Notebook on a computed antibody against a Salinivibrio transcriptional regulator

The surface covered by this binder is mostly helical, with two loop stretches at its edges. Greasy side chains make up much of it, and acidic and basic residues sit among them. The target is a transcriptional regulator from Salinivibrio, and the sequence modelled may be only one domain of it.

Target sequence: MNNSLNADEMRAELAADAFVAYVRLLSLHSSDKAQAIKEIAGCTGKSEVTVRGWQKRGVQGRDNAVVMCQFAQLRGFYFGIHMLMPTEKVVARYIDIERARLGYAA

The helical part of the site includes E13, D17, A18, V20, A21, R24, L25, L28, H29, K33, M83 and Y94. The loops add S31, D32 and F77 to F79. The binder is an antibody Fv, and its residues are numbered straight along each chain, not by an antibody scheme.

Starting binder, heavy and light chains: VH: EVQLVQSGAEVKKPGESLRISCKGSGYRFSMSETSWVRQMPGKGLEWMGRIFPGFSFINYSPSFQGHVTLSADKSISTAYLQWSSLKASDTAIYYCARTRFRGEYYIDSWGQGTLVTVSS VL: DIQMTQSPSSLSASVGDRVTITCRASQSIGNDLNWYQQKPGKAPKLLIYAASNLQSGVPSRFSGRLSGTDFTLTISSLQPEDFATYYCQQAKSKYWTFGQGTKVEIK

Backbone model:
Amino acid sequence: MNNSLNADEMRAELAADAFVAYVRLLSLHSSDKAQAIKEIAGCTGKSEVTVRGWQKRGVQGRDNAVVMCQFAQLRGFYFGIHMLMPTEKVVARYIDIERARLGYAA
Amino acid sequence: EVQLVQSGAEVKKPGESLRISCKGSGYRFSMSETSWVRQMPGKGLEWMGRIFPGFSFINYSPSFQGHVTLSADKSISTAYLQWSSLKASDTAIYYCARTRFRGEYYIDSWGQGTLVTVSS
Amino acid sequence: DIQMTQSPSSLSASVGDRVTITCRASQSIGNDLNWYQQKPGKAPKLLIYAASNLQSGVPSRFSGRLSGTDFTLTISSLQPEDFATYYCQQAKSKYWTFGQGTKVEIK
């Protein structure tokens, strides 16, 4: 049994999905994924290893998320802080969607 | 289940306009990337461009820039491919396709295709 | 632009044959190469992503390899359902390109 109804796990999954979308979109504004990772590392001051780890956990630290949103604007695309760091309301909505999909059968 | 369902076959004359559609389900459409691929009769696959609806981002293949328009309606999870003035050389099957980009980049799901026939 | 040159353009083979299809990139693309299968009248289907990773549900007789800018798709023992057209596609750049395709026909 997964515990997909757990708020902390849902939040982490949504944050990881958002970070992966950010990397994809930045890669389409740069030369490739490797360059996008370098740019994120540059703007946040984190290592590329740390940045690659966010693909599983989402961006860590609000300061990093704020810098990434500012960097996106400079590169010509929008990414809201609430996308990178899902709010309690967003998490609750996705838990409700998952509960409905499971139908209480699981 | 991820599904992309395209609008039905079209028979048109040169000079007419056309918009075909691709409705995505089973995933977050606005946070996903949709590509369009042309296949002319008896020919191979040609990537036409992509749209990333949640970010108002569109990217055309150099071969198709200025010849087609990509758009989307996030409220109904639908991507569009549009011509303002069709030519006989536009006769082809057109596929929409979703990009998987968690990790490696590839197309993981395809629409069923829309046959567009343009003849006098 | 990154050009993908696929060979052969067609081949004839018998059930049980080992089939190899080659795709060459015009410049380095790492492992950013995908393989798709298309049967007549059907949409393409992903077989292999990132040069060598088998998509879920794809039979183990399919495999992919790379050496430099040369990529191969191998079918170890051709089955009746494998008669189709195969396409490689590079995903390195923002401008995606397909090889011209290889039609595998029954001998």

In the starting model the heavy chain did most of the work. F52, F55 and F57 in its second loop lay over the greasy helix around L25. E33 formed a salt bridge with target R24, and R102 formed one with target D17. F101 and Y105, in the third loop, also reached R24. From the light chain, K92 paired with target D32. Structures and outcomes alike were computed; no effect described here has been tested at the bench, and all are predictions from models.

The first mutant carried heavy-chain Y105->K, in the third loop. The effect of Y105->K on binding was predicted to be strongly detrimental. In the reference, the Y105 ring lay against target R24 and K33. The model gave no reliable placement for K105, so the new contacts could not be read. A likely reason is that lysine brought a positive charge towards two basic residues and gave up the aromatic ring. The reference was kept.

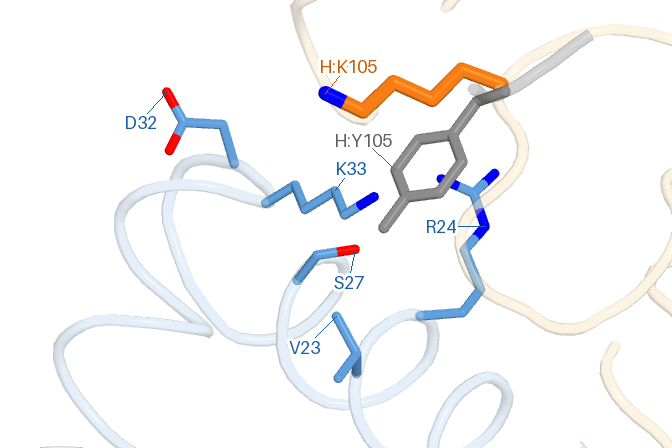
Heavy-chain Y105->K laid onto the earlier design's pose, near target V23, R24, S27, D32 and K33; in this and the other close-ups the old side chain is gray, the new one orange and the target's residues blue. The close-ups each come from a single predicted structure, whose polar contacts are dashed; the discussion ignores those that don't recur across predictions.

The next mutant carried heavy-chain F57->Y, in the second loop. After F57->Y, the binder was predicted to bind tighter, by a plain margin. F57 had rested on target L25, L28 and H29. Y57 kept all three, added F77 and formed a hydrogen bond to H29. The edit probably helped because tyrosine keeps the aromatic ring and adds a polar group that H29 can use. Elsewhere, heavy-chain R28 gained a salt bridge with target E13. Y57 was carried forward in the new reference.

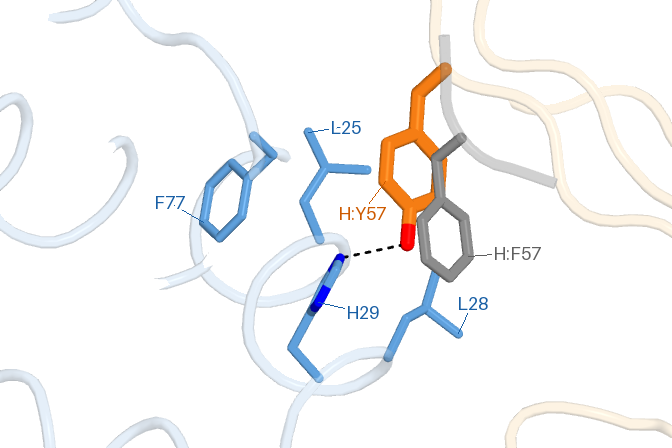
Heavy-chain F57->Y with target L25, L28, H29 and F77.

Heavy-chain G103->L came next, in the third loop. Variant G103->L -> predicted affinity loss, of plain size. The backbone of G103 had formed a hydrogen bond to target K33, and the backbone of L103 still did. The losses lay elsewhere: the R28 salt bridge with E13, the M31 contact with D17 and the Y57 hydrogen bond to H29. Perhaps the added bulk shifted the binder slightly, though the contacts don't prove it. G103 stayed.

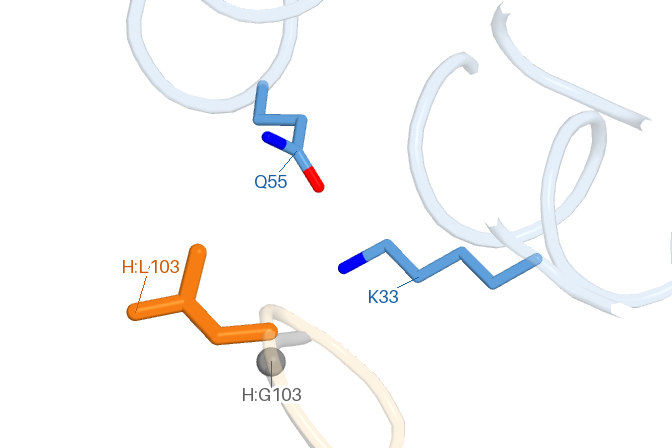
Heavy-chain G103->L with target K33 and Q55.

The following mutant had heavy-chain F55->L, in the second loop. Once F55->L was introduced, the interaction between this binder and the target was predicted to weaken plainly. F55 had touched target A21, L25, F79 and M83, whereas L55 kept only L25 and F79. The smaller leucine, without a ring, probably filled less of this greasy pocket. F55 stayed in the reference.

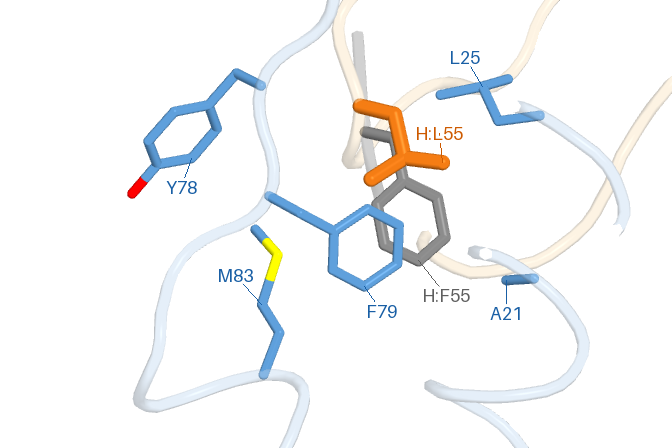
Heavy-chain F55->L with target A21, L25, Y78, F79 and M83.

Heavy-chain R28->H was then tried, in the first loop. The effect of R28->H on binding was predicted to be detrimental, again plainly so. R28 had formed salt bridges with target E13 and D17 while lying against L14 and Y94. H28 kept only the Y94 contact. Histidine is shorter and much less reliably charged than arginine, which probably explains the lost pairing with the two acids. The Y57 hydrogen bond to H29 disappeared as well. R28 was retained.

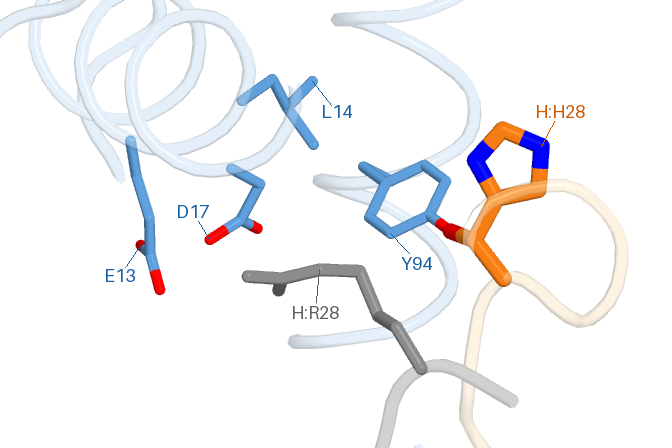
Heavy-chain R28->H with target E13, L14, D17 and Y94.

Heavy-chain F52->Y followed, in the second loop. After F52->Y, the binder was predicted to bind much more loosely. Y52 touched the same target residues as F52 had: A21, R24 and L25. Losses appeared at other positions, including the R28 salt bridge with E13 and the Y57 hydrogen bond to H29. The added hydroxyl may have been unwelcome in a largely greasy spot, since it found no polar partner on the target. The contacts alone don't account for so large a drop. F52 stayed.

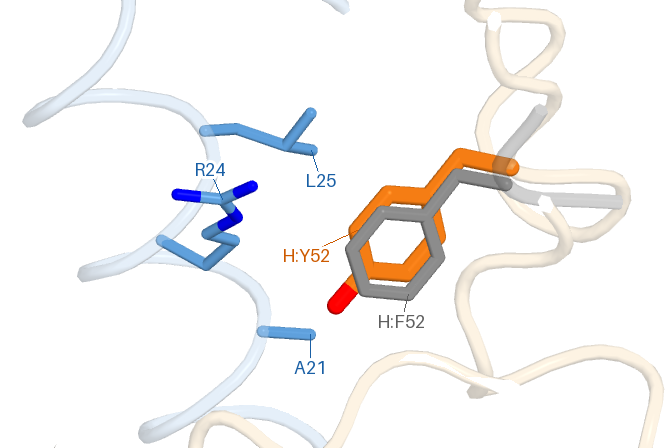
Heavy-chain F52->Y with target A21, R24 and L25.

The first loop was visited again with heavy-chain R28->Q. Variant R28->Q -> predicted affinity loss, plain in size. Q28 held on to target Y94 but lost L14 and both salt bridges, to E13 and D17. Glutamine is polar but uncharged, so this result, like that of histidine, suggests that a dependable positive charge matters here. The reference kept R28.

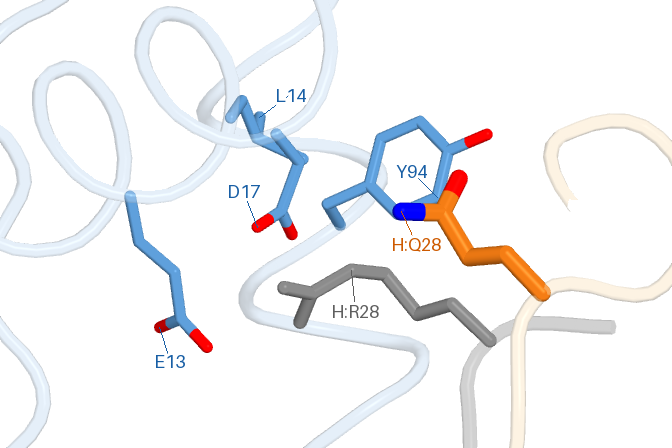
Heavy-chain R28->Q with target E13, L14, D17 and Y94.

Heavy-chain Y105->G returned to the third loop. Once Y105->G was introduced, the interaction between this binder and the target was predicted to weaken severely. In the reference, Y105 lay against target R24 and K33 and formed a hydrogen bond to S27. G105 made only slight contact with R24. Heavy-chain R102 also lost its salt bridge with D17. Glycine has no side chain to replace the ring, which probably left a gap. Y105 stayed.

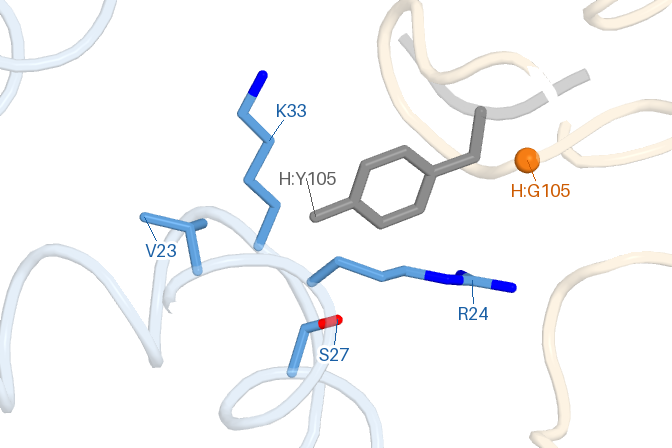
Heavy-chain Y105->G with target V23, R24, S27 and K33.

Heavy-chain N59->Y was next, at the end of the second loop. The effect of N59->Y on binding was predicted to be strongly detrimental. N59 had only brushed target L28, so little contact was at stake. The model could not place Y59 with confidence. Tyrosine is much larger than asparagine, and crowding is a possible cause, but the contacts cannot confirm it. N59 was kept.

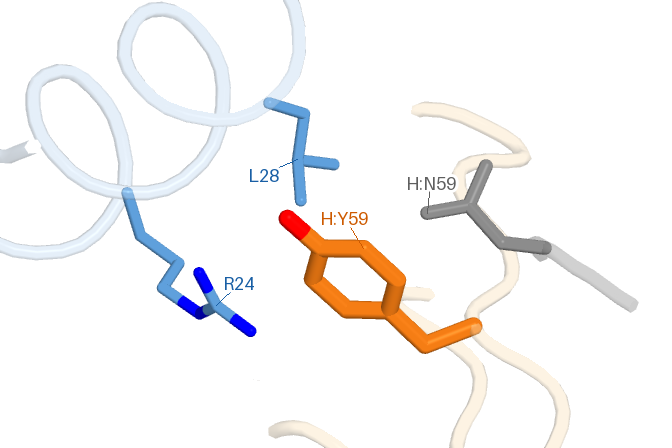
Heavy-chain N59->Y with target R24 and L28.

The next mutant had heavy-chain S30->A, in the first loop. After S30->A, the binder was predicted to bind about as before. S30 had grazed target Y94, while A30 made no lasting contact with the target. Removing a small hydroxyl that was doing little would be expected to cost little. The edit was not carried forward.

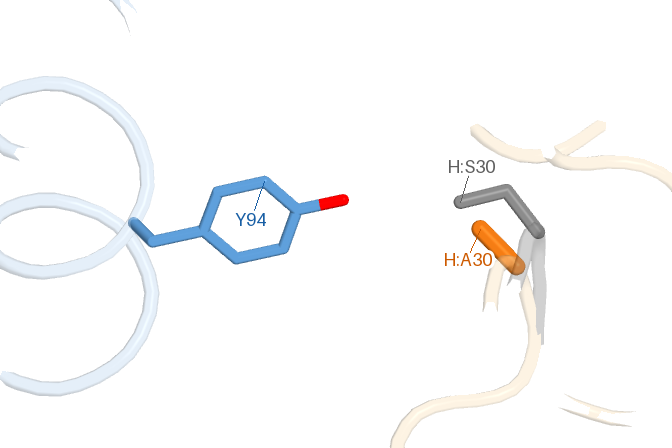
Heavy-chain S30->A with target Y94.

Heavy-chain R50->E then reversed a charge in the second loop. Variant R50->E -> predicted affinity loss, and a large one. R50 had rested on target L28 while sitting close to R24, a residue of the same charge. On charge alone, a glutamate near R24 might look attractive, yet the model gave E50 no dependable position. The contacts therefore leave the result unexplained. R50 stayed.

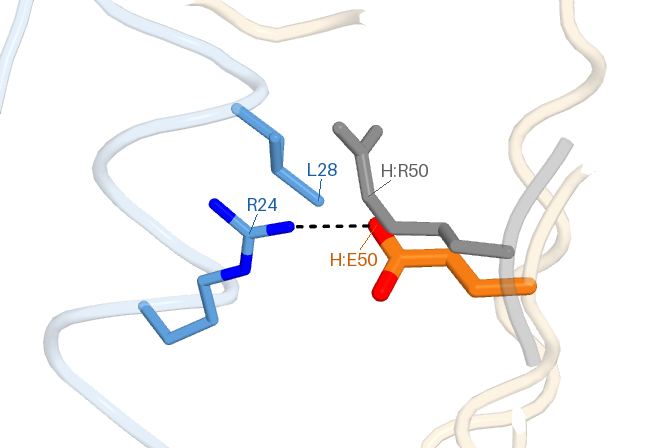
Heavy-chain R50->E with target R24 and L28.

Heavy-chain Y27->Q followed, at the edge of the first loop. Once Y27->Q was introduced, the interaction between this binder and the target was predicted to persist essentially unaltered. Y27 had made slight contact with target R101, and Q27 lay against it more fully. Contacts made by M31, F52 and the backbone of R102 were lost elsewhere. This rim position probably carries little of the binding. Y27 was kept.

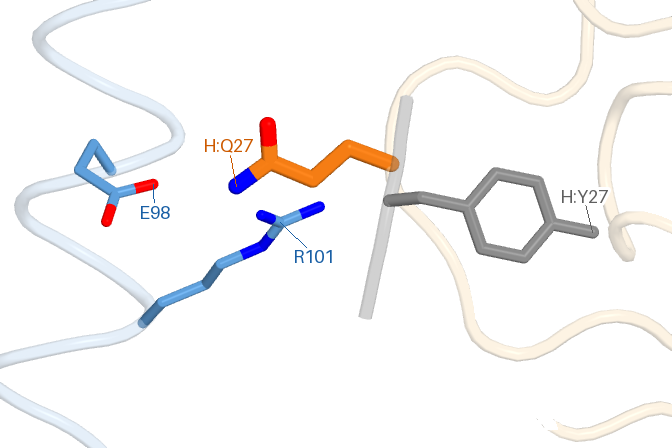
Heavy-chain Y27->Q with target E98 and R101.

Heavy-chain F101->M was tried in the third loop. The effect of F101->M on binding was predicted to be strongly favorable. F101 had covered target V20, A21 and R24, but M101 was left with R24 alone. On the light chain, the side chain of K92 gained a hydrogen bond to the backbone of target S31. Methionine is greasy and more flexible than phenylalanine, which may have let it settle more easily, but the contact list doesn't explain the size of the gain. M101 joined Y57 in the new reference.

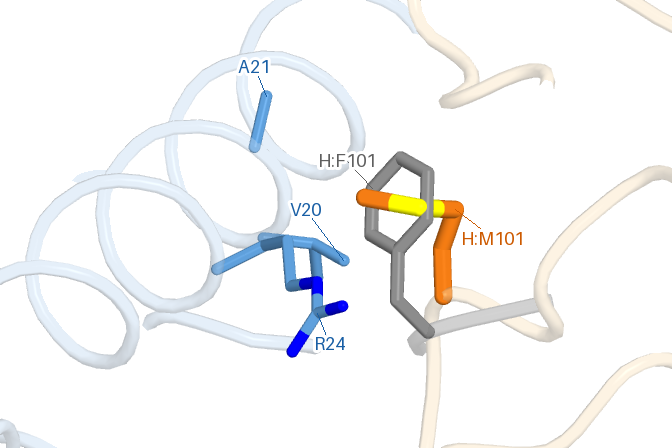
Heavy-chain F101->M with target V20, A21 and R24.

In that background, heavy-chain F52->G was tested. After F52->G, the binder was predicted to bind more loosely, by a plain margin. F52 had covered target A21, R24 and L25, and G52 made no steady contact with the target. Neighbouring F55 also lost A21, L25 and F79, though P53 gained A21. Losing the whole greasy side chain probably left this patch poorly covered. F52 stayed.

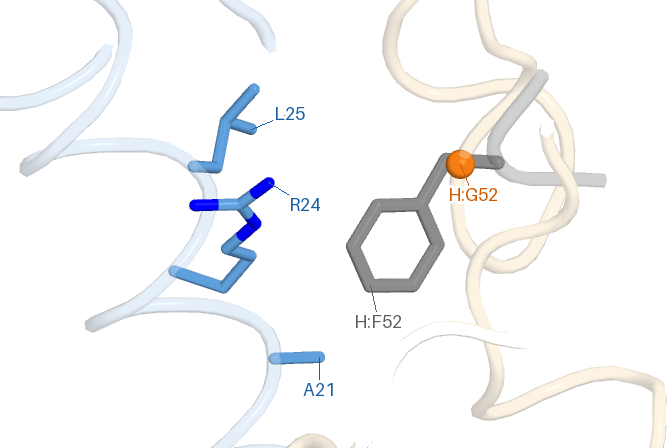
Heavy-chain F52->G with target A21, R24 and L25.

Heavy-chain F52->L was made at the same position. Variant F52->L -> predicted affinity gain, plain in size. L52 kept target L25 but no longer touched A21 or R24. F55 shifted its contacts, gaining A18 and losing L25. Leucine may suit the spot because it stays greasy while taking less room than phenylalanine. L52 was carried forward with Y57 and M101.

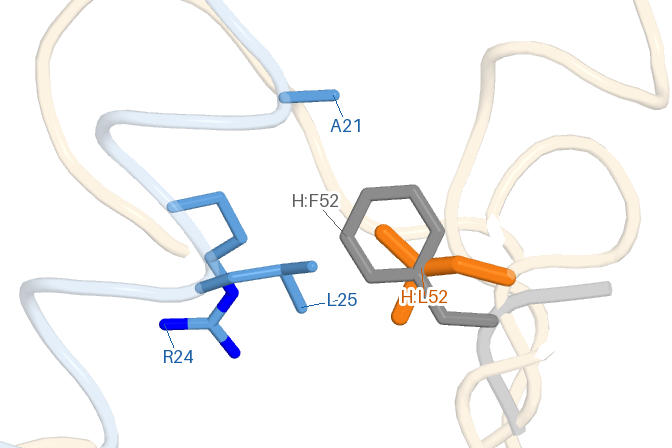
Heavy-chain F52->L with target A21, R24 and L25.

This last mutant was the best overall, and was predicted to bind far better than the starting binder. It differs from the start by heavy-chain F52->L, F57->Y and F101->M.

Final binder, heavy and light chains: VH: EVQLVQSGAEVKKPGESLRISCKGSGYRFSMSETSWVRQMPGKGLEWMGRILPGFSYINYSPSFQGHVTLSADKSISTAYLQWSSLKASDTAIYYCARTRMRGEYYIDSWGQGTLVTVSS VL: DIQMTQSPSSLSASVGDRVTITCRASQSIGNDLNWYQQKPGKAPKLLIYAASNLQSGVPSRFSGRLSGTDFTLTISSLQPEDFATYYCQQAKSKYWTFGQGTKVEIK

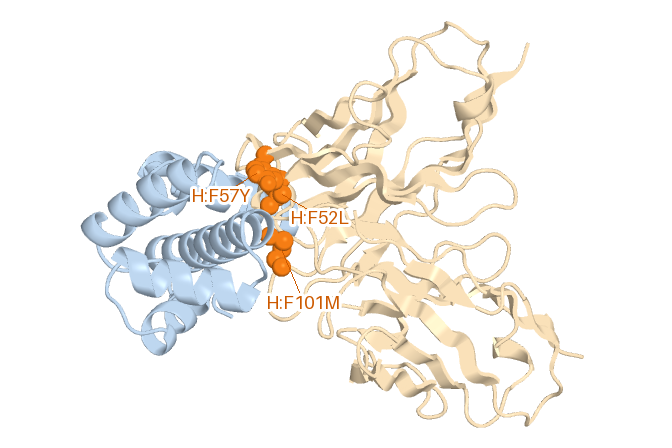
The whole final complex, with the target pale blue, the binder pale orange and the side chains that differ from the start shown as orange spheres.

For this target, the predictions favor a heavy chain that covers the greasy helix and meets the charges around it. Position 28 wants arginine, facing target E13 and D17; neither histidine nor glutamine replaced it. Position 105 wants tyrosine against R24 and K33, since lysine and glycine both fared far worse. Position 57 favors tyrosine, which can both cover L25 and L28 and bond to H29.

The greasy positions differ in the shape they need. Position 55 favors phenylalanine over leucine, near A21, F79 and M83. Position 52 favors leucine over phenylalanine, while glycine left it bare and tyrosine, tried before M101 was present, did badly. Position 101 favors methionine over phenylalanine, for reasons the contacts leave open.

The predictions also advise against leucine at 103, tyrosine at 59 and glutamate at 50, although the last two were never placed reliably. Positions 27 and 30 tolerated the single change tried at each. Heavy-chain E33 and R102 and light-chain K92 kept their salt bridges with R24, D17 and D32 in the final model. They look worth preserving, but none was itself varied.